# Reading a nanobody interface on an Aha1-like domain

A tryptophan on one of the target's strands marks the site, which also takes in neighbouring helices and loops. The target is an Activator of Hsp90 ATPase homologue 1/2-like C-terminal domain-containing protein, and the binder is a nanobody.

Target sequence: MNQTVKPDTQGIVVEEIFPHAPEVIWKALTNGELIGRWLMAPTGFEAVVGNRFTFQTTPAGRWDGTIHCEVLEVAPNERLSYAWKGGHDSNVGYGAPLETVVTFSLSRAETGTRLRLVHSGFVLPANETAYRKMSEGWKKVVANLDRIAGEEASSKQLH

Starting binder: EVQLVESGGGLVQPGGSLRLSCAASGVTFVFYTMGWFRQAPGKGREFVATHNDDLTVDRTNYADSVKGRFTISRDNAGNSVYLQMNSLRAEDTAVYYCLFRPNYYPPSDEEYQYWGQGTQVTVSS

Folding the sequences together gives this model.
Amino acid sequence: MNQTVKPDTQGIVVEEIFPHAPEVIWKALTNGELIGRWLMAPTGFEAVVGNRFTFQTTPAGRWDGTIHCEVLEVAPNERLSYAWKGGHDSNVGYGAPLETVVTFSLSRAETGTRLRLVHSGFVLPANETAYRKMSEGWKKVVANLDRIAGEEASSKQLH
Amino acid sequence: EVQLVESGGGLVQPGGSLRLSCAASGVTFVFYTMGWFRQAPGKGREFVATHNDDLTVDRTNYADSVKGRFTISRDNAGNSVYLQMNSLRAEDTAVYYCLFRPNYYPPSDEEYQYWGQGTQVTVSS
């Protein structure tokens, strides 16, 4: 009799086609000042495998709101991933422990660049609150990334 | 540059209601806090209510003095905030200021907090 049950994990997937070259989008994904405009301002970010950096979000209970990240993969103009760890063992619901991965992938599309965001590793039901809220939030984030990338491209092309 | 336009202030009798509005333009941030502070004559600026839009949570906060009487809300587009003020009292008389603050941009610098010019609320018989 096989009694092993693996935890179910869920992922968030957001996909959009941007009217920008991959290099333009890549700059928005990997420049810390630009990241602060479409997502959150990182502390210590460099697009180098093994680089540890943080984001700061709203605290909850004994969690100070710090998200601890580590760059896992960098393929310039193609793929960026980083670990995303947050929460506190004493929290239930919002601020429960997360040990997840965020991945951005860029690929050619007929009319621009396809960006695919995957945020994976949510353990349900423990992470249900974060999963539902972040599913909505990532859609807003990806829409804002398109705008920020376009603004950066227009600024550079004027010269 | 974020710019804020408040409206909806006025004169109202005790027990009455008003609805304040604040529209933000020039918003380039996806996650931000909007809210209301107030200043009565001769007093400091006092917290009233905020709506915090965060990647992981939406959160509202109220000053104890307004809980149950005031409701903050935000439109679906996310760039306007409203304060429904019910059961108004004389002590609610103040200039009400709209606040905008990005949640994740370095918040220690005052250049990242934006304030409206204020709208007068007067509660008098």
């Amino acid at each position: 009799m096989n009694q092993t049950v693996k935890p179910d994990t869920q992922g968030i997937v957001v996909e959009e086609i941007f009217p920008h070259a991959p290099e333009v989008i890549w700059k928005a994904l990997t420049n810390g000042e630009l990241i602060g405009r479409w997502l959150m301002a990182p502390t210590g970010f460099e697009a180098v495998v093994g680089n540890r950096f943080t984001f700061q979000t709203t605290p909850a209970g004994r969690w100070d709101g710090t998200i601890h990240c580590e760059v896992l993969e960098v393929a310039p103009n193609e793929r960026l991933s980083y670990a995303w760890k947050g929460g506190h063992d004493s929290n239930v619901g919002y601020g429960a422990p997360l040990e997840t991965v965020v991945t951005f992938s860029l690929s050619r599309a007929e009319t621009g660049t396809r960006l695919r965001l995957v945020h994976s590793g949510f353990v349900l039901p423990a992470n249900e609150t974060a999963y539902r809220k972040m599913s909505e939030g990532w859609k807003k984030v990806v829409a804002n990334l398109d705008r920020i990338a376009g603004e950066e491209a227009s600024s550079k092309q004027l010269h | 540059e974020v710019q804020l336009v408040e409206s909806g202030g006025g004169l109202v009798q005790p027990g009455g209601s008003l609805r304040l509005s604040c529209a933000a333009s020039g918003v380039t941030f996806v996650f931000y806090t909007m809210g209301w502070f107030r200043q009565a004559p001769g007093k400091g600026r006092e917290f009233v209510a905020t709506h915090n839009d965060d990647l992981t949570v939406d959160r509202t906060n109220y000053a104890d003095s307004v809980k149950g009487r005031f409701t903050i809300s935000r439109d679906n587009a996310g760039n306007s905030v409203y304060l429904q003020m019910n059961s108004l009292r004389a002590e609610d008389t103040a200039v009400y200021y709209c606040l905008f603050r990005p949640n994740y941009y370095p918040p220690s610098d005052e250049e990242y907090q934006y304030w409206g010019q204020g709208t007068q609320v007067t509660v008098s018989s």

Every structure here, and every verdict on binding, comes from computation rather than measurement. Numbering is sequential along each chain, without an antibody scheme. Each trial mutates the parent sequence, the best binder so far, and is compared with it.

## Trial 1

How would the binder fare with Val30→His, Val57→Asn and Tyr104→Arg? Likely worse than the parent sequence.

In the parent, Val30 (CDR1) rests against the target's Lys140, Val141 and Asn144, Val57 (CDR2) against its Thr58 and Tyr94, and Tyr104 (CDR3) against its Met40, Gln56 and Thr57. The more polar variant has no reliable pose, and no single mutation can be blamed.

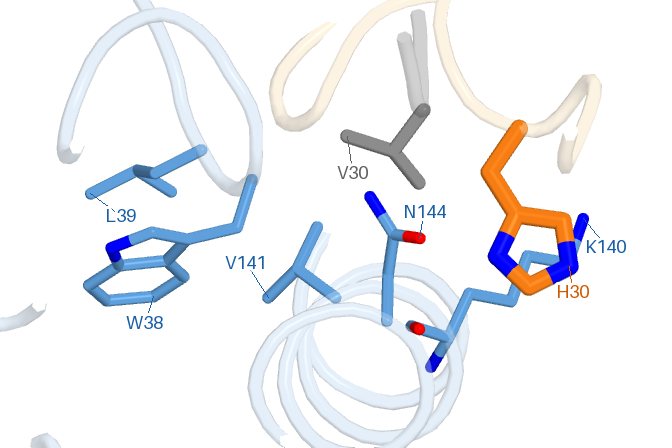
Val30→His near the target's Lys140, Val141 and Asn144, with the old side chain gray, the new one orange and target residues blue. These views use one predicted model apiece and draw its polar contacts as dashes; a bond that most other predictions lack is treated as absent in the text.

## Trial 2

Does Val30→Ser push the predicted affinity up or down? Down, a long way.

Serine offers a hydroxyl but less surface to the target's Lys140 and Val141, and no dependable pose emerges. With these particular neighbours, valine's packing may be hard to spare.

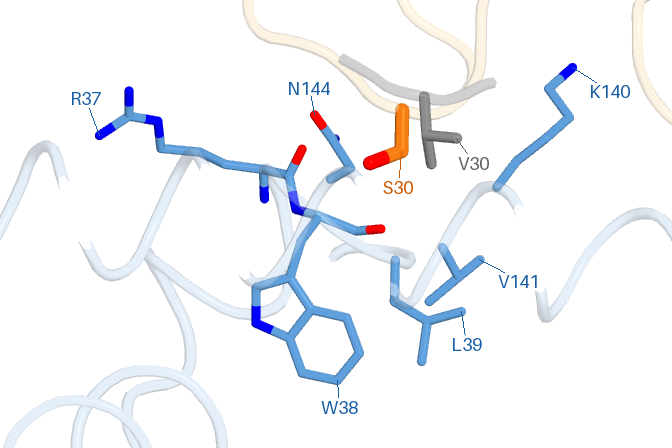
Val30→Ser laid onto the parent's pose, beside the target's Lys140, Val141 and Asn144.

## Trial 3

What do Leu55→Ser and Tyr104→Thr do to the modelled complex? They weaken it greatly.

Leu55, in CDR2, lies against the target's Trp84, Met134 and Gly137, a nonpolar patch suited to leucine. Both mutations remove bulk, so either could explain why the binder no longer settles into place.

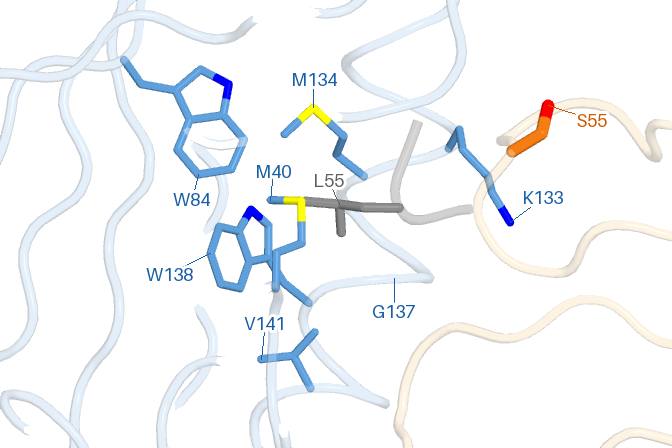
Leu55→Ser laid onto the parent's pose, near the target's Trp84, Met134 and Gly137.

## Trial 4

Does Val30→Gly help, hurt or change nothing? It is predicted to hurt badly.

Glycine leaves no side chain against the target's Lys140 and Val141, and it loosens the backbone. Either effect could account for the uncertain pose.

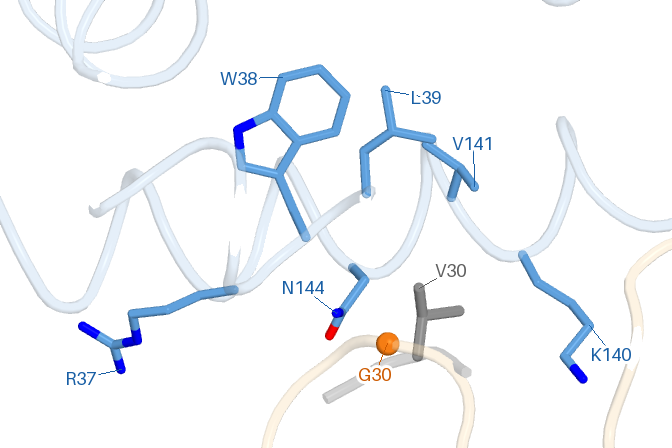
Val30→Gly laid onto the parent's pose, beside the target's Lys140 and Val141.

## Trial 5

Before we order Phe31→Glu, Thr56→Phe and Tyr104→Val, do they hurt binding? Yes, predicted binding suffers severely.

Phe31, in CDR1, touches the target's Val141, while Thr56, in CDR2, hydrogen-bonds to its Tyr94 and meets its Met134. Added charge, added bulk and the lost Tyr104 ring are all suspects, with no trustworthy pose to separate them.

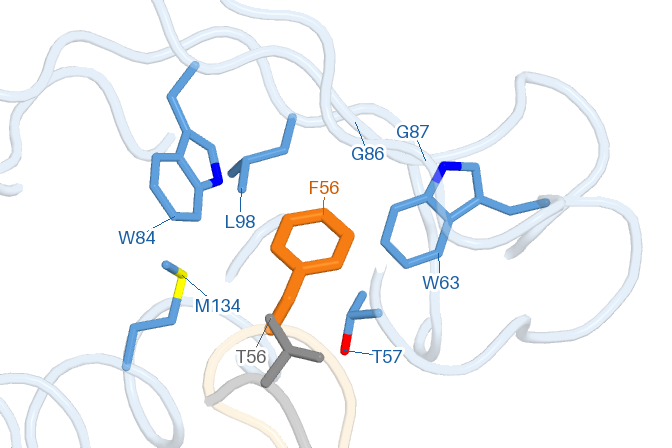
Thr56→Phe near the target's Thr57, Trp84 and Met134.

## Trial 6

Were the binder to carry Thr56→Arg, how would it fare? Likely far worse than the parent sequence.

No convincing pose remains. A long, charged side chain probably suits the target's Tyr94 and Met134 poorly, especially with its Lys133 nearby.

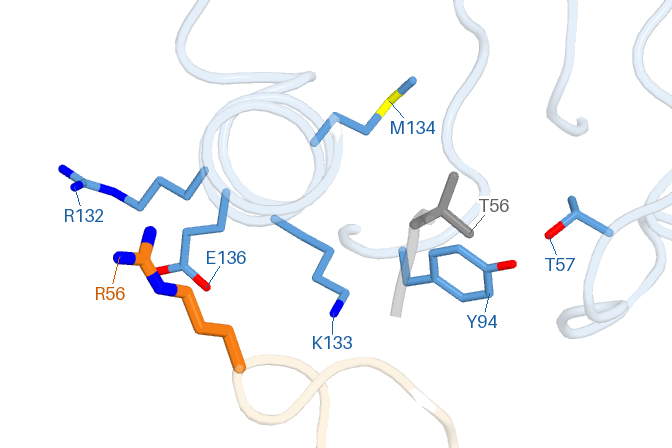
Thr56→Arg laid onto the parent's pose, near the target's Tyr94, Lys133 and Met134.

## Trial 7

Which way do Thr56→Leu, Val57→Ile and Tyr105→His move the predicted affinity? Up, and this becomes the parent sequence.

Leu56 gives up threonine's hydrogen bond and nestles among the target's Met40, Thr57, Ile67 and Met134. Ile57 keeps the target's Tyr94 but leaves its Thr58. In CDR3, Tyr105 only grazed the target, and histidine makes no lasting contact.

Elsewhere, the binder's Phe29 reaches the target's Arg37, and Val30 gains backbone hydrogen bonds to the target's Arg37 and Lys140. The binder's Thr28 and Asp54 lose bonds to the target's Arg147 and Thr58, respectively. Leucine's nonpolar fit is a plausible cause of the gain, but it is not isolated.

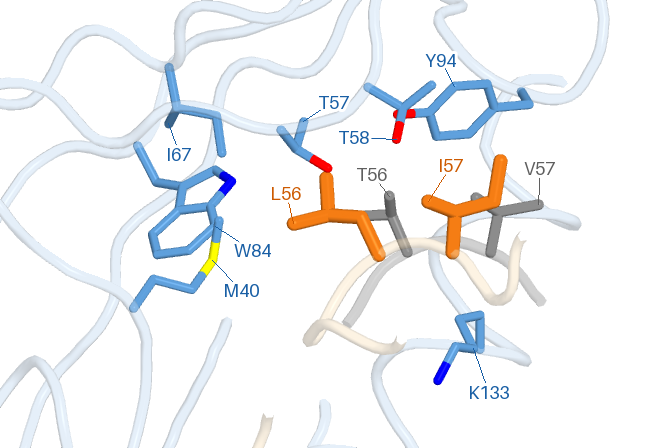
Thr56→Leu and Val57→Ile with the target's Met40, Thr57, Ile67 and Tyr94.

## Trial 8

What do Val30→Tyr, Ile57→Gln and Tyr104→Asp do to the strength of the complex? They are expected to weaken it sharply.

The pose becomes unreliable. Tyrosine may crowd Val30's place by the target's Trp38, and glutamine is a more polar partner for its Tyr94. Tyr104 now lies by the target's Glu33, Gly36 and Ala41, where aspartate could meet a like charge.

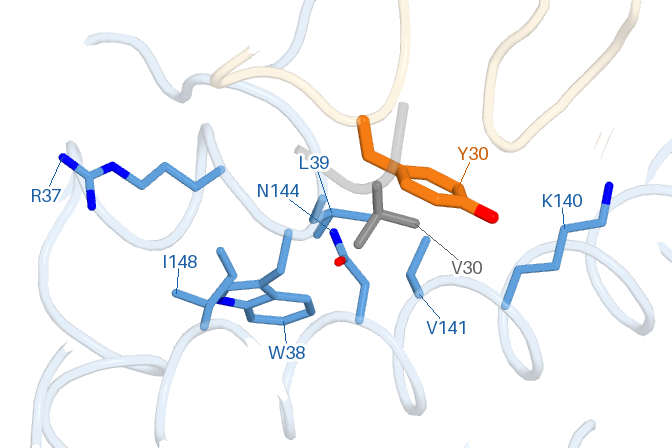
Val30→Tyr near the target's Trp38, Lys140 and Asn144.

## Trial 9

Is Ile57→Gly helpful, harmful or neutral? Harmful, by prediction.

Contact with the target's Tyr94 disappears. The binder's Arg59 gains a hydrogen bond to the target's Thr58, but Asp53 and Asp54 lose their bonds to its Lys133, and Val30 its bond to Lys140. Isoleucine may therefore steady more than its own spot.

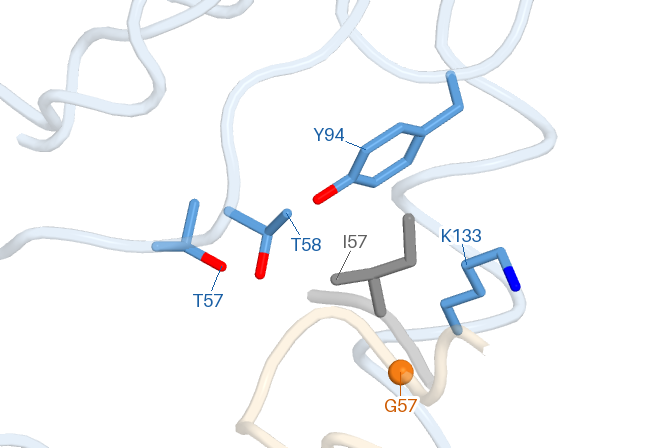
Ile57→Gly beside the target's Thr58, Tyr94 and Lys133.

## Trial 10

Would ordering Leu56→Ile with Ile57→Gly cost us binding? Yes, heavily, according to the prediction.

Ile56 keeps leucine's partners and adds the target's Trp84, while Gly57 only brushes its Lys133. The binder's Phe29 leaves the target's Arg37, and Val30 and Asp53 lose bonds to its Lys140. Glycine alone costs less, so isoleucine's branching near the backbone may fit position 56 poorly.

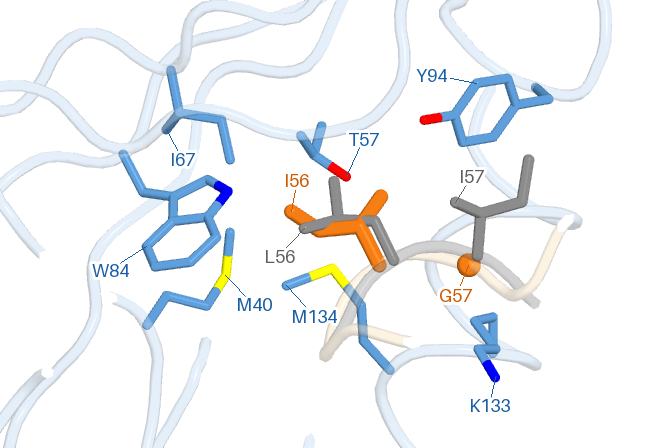
Leu56→Ile and Ile57→Gly with the target's Met40, Trp84 and Tyr94.

## Trial 11

How would a binder with Tyr104→Met compare with the parent sequence? Likely on par, and the parent stays.

Methionine keeps the target's Gly36 but lets go of its Glu33 and Ala41, while the binder's Asp54 picks up the target's Met40. The ring seems dispensable here.

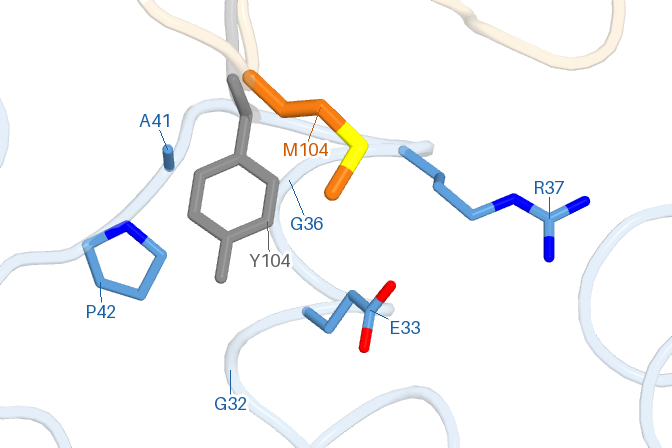
Tyr104→Met near the target's Glu33, Gly36 and Ala41.

## Trial 12

Do Val30→Ser and Phe31→Trp raise or lower the predicted affinity? They raise it, and both are carried forward.

Ser30 keeps valine's backbone bonds and adds hydrogen bonds to the target's Asn144 and Trp38 backbone. Phe31 touched the target's Leu39 and Val141; Trp31 bonds to the Leu39 backbone and covers Gly137, Lys140 and Val141. The binder's Asp53 loses its salt bridge to the target's Lys140, and Leu55 its contact with Leu39.

Recall that serine fares badly in trial 2. Its value seems to depend on context, perhaps the larger ring next door or the mutations from trial 7.

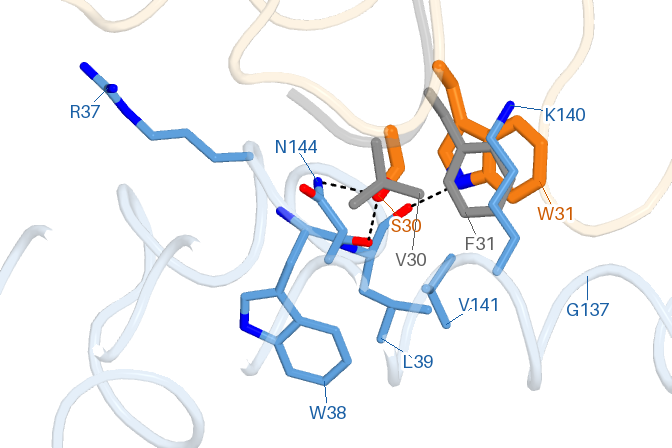
Val30→Ser and Phe31→Trp with the target's Trp38, Leu39, Lys140 and Asn144.

## Trial 13

What do Leu55→Ile and Leu56→Phe do to the complex? They weaken it considerably in the model.

Ile55 keeps the target's Met134, Gly137 and Trp138 but loses its Trp84. Phe56 adds the target's Trp84 and Tyr94 to leucine's partners. The contacts don't explain so large a loss, though a poorer match of shapes might.

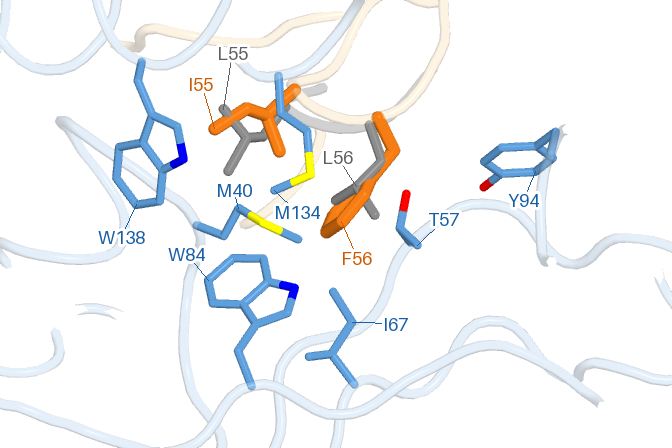
Leu55→Ile and Leu56→Phe with the target's Trp84, Met134 and Trp138.

## Trial 14

How do you rate Asp54→Phe with Leu56→Trp? The pair is predicted to hurt severely.

Asp54, in CDR2, hydrogen-bonds to the target's Thr57, which phenylalanine's side chain cannot do. Tryptophan may also overfill leucine's space by the target's Met40 and Ile67. No credible pose shows which matters more.

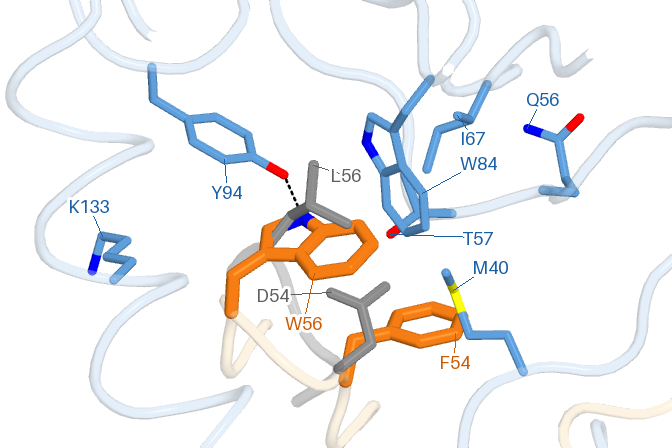
Asp54→Phe and Leu56→Trp near the target's Met40, Thr57 and Ile67.

## Trial 15

Before Trp31→Tyr goes on the order sheet, does it hurt binding? No, it is predicted to help, and it joins the parent sequence.

Tyr31 gives up the target's Gly137 and the backbone bond to its Leu39, and lies against Leu39, Lys140 and Val141. The binder's Arg59 gains a hydrogen bond to the target's Thr58. The smaller ring may seat more easily, though the contacts leave this unsettled.

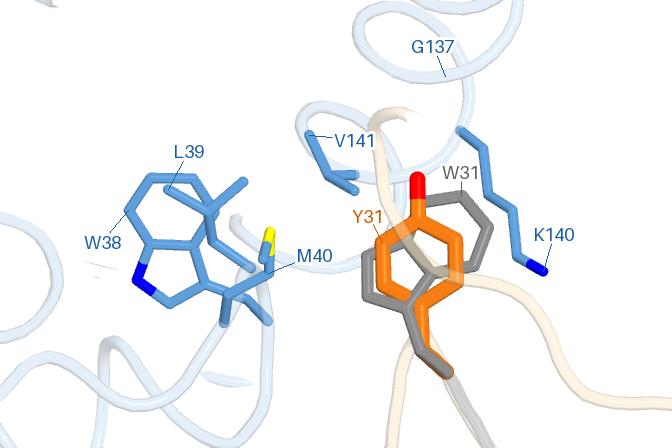
Trp31→Tyr beside the target's Leu39, Lys140 and Val141.

## Trial 16

Were the binder to carry Leu56→Gln, how would it do? Likely far worse than the parent sequence.

Glutamine is close to leucine in size, yet the variant finds no clear pose. Its amide is probably unwelcome among the target's Met40, Ile67 and Met134.

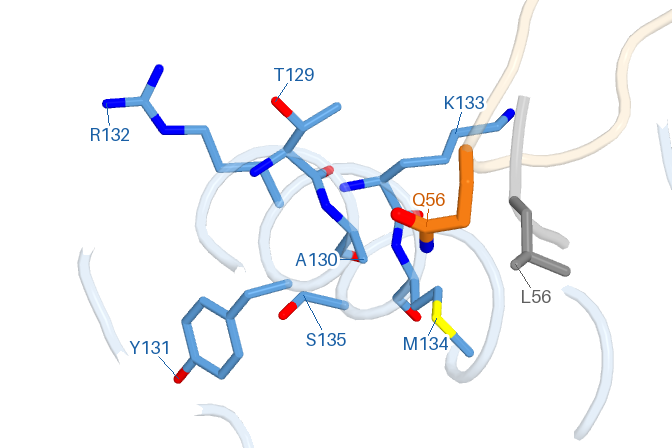
Leu56→Gln laid onto the parent's pose, near the target's Lys133 and Met134.

## Trial 17

Do Thr28→Lys and Pro106→Ser push the predicted affinity up or down? Neither, it seems, so they are left behind.

In CDR1, Thr28 only skims the target, whereas lysine reaches its Glu151. In CDR3, Pro106 has no steady partner, whereas serine hydrogen-bonds to the target's Glu33. The binder's Leu55 also regains the target's Leu39. Polar contacts at the rim may gain little over contacts with water.

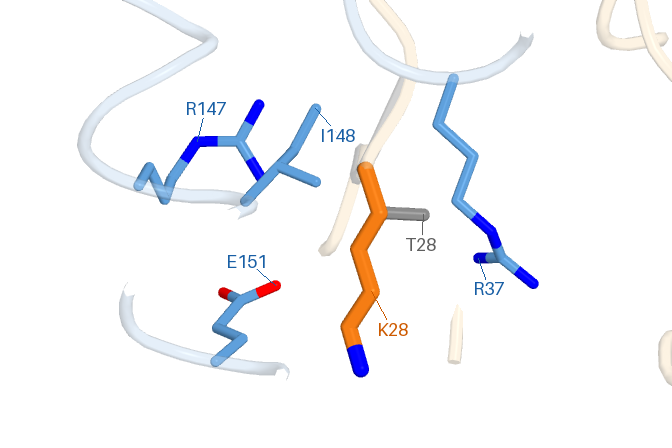
Thr28→Lys near the target's Arg147 and Glu151.

## Trial 18

What do Ser30→Pro and Tyr31→Phe do to the strength of the complex? They are expected to weaken it greatly.

Proline, lacking a hydroxyl and a backbone NH, touches the target's Trp38, Lys140 and Asn144 but makes none of serine's hydrogen bonds. Phe31 retains only the target's Val141. The binder's Asp53 regains the target's Lys140, while Asp54 leaves its Met40. The lost hydrogen bonds are a likely cause, though neither mutation is tested alone.

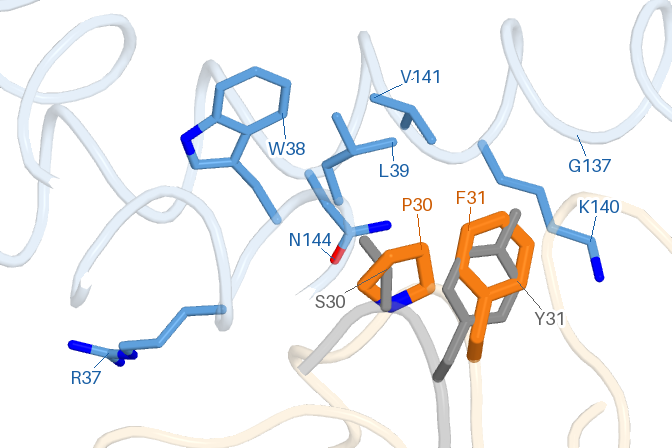
Ser30→Pro and Tyr31→Phe with the target's Trp38, Lys140, Val141 and Asn144.

## What the target wants

The best design overall comes from trial 15 and carries Val30→Ser, Phe31→Tyr, Thr56→Leu, Val57→Ile and Tyr105→His. It is predicted to bind far better than the start, with moderate confidence in the interface.

Final binder: EVQLVESGGGLVQPGGSLRLSCAASGVTFSYYTMGWFRQAPGKGREFVATHNDDLLIDRTNYADSVKGRFTISRDNAGNSVYLQMNSLRAEDTAVYYCLFRPNYHPPSDEEYQYWGQGTQVTVSS

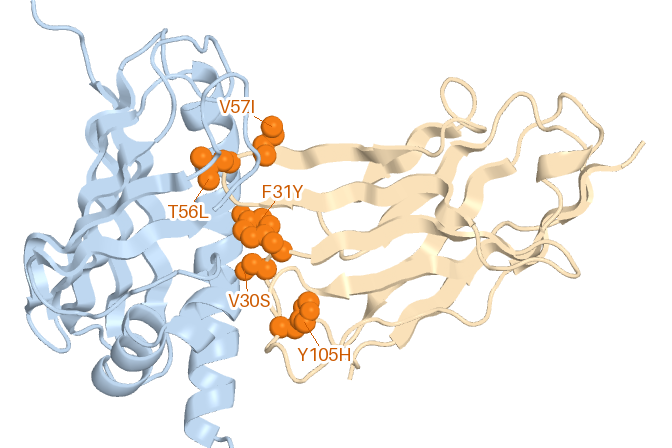
The final complex, with the target pale blue, the binder pale orange and side chains that differ from the start as orange spheres.

The predictions favor a nonpolar core in CDR2: Leu55 against the target's Trp84 and Trp138, Leu56 among its Met40, Ile67 and Met134, and Ile57 on its Tyr94. Around this core, the binder's Asp53, Asp54 and Arg59 bond to the target's Lys133, Thr57 and Thr58, respectively.

In CDR1, they favor tyrosine at 31 against the target's Leu39, Lys140 and Val141. Alongside it and this CDR2, they favor a small hydrogen-bonding serine at 30. Binder positions 28, 104 and 106 look more tolerant.

They disfavor arginine or glutamine at 56 and glycine at 30 or 57. Aromatic rings at 56 and proline at 30 also look best avoided, though these appear only in combinations. Above all, the predictions favor side chains that suit their surroundings in shape and polarity, since extra contacts alone do not reliably help.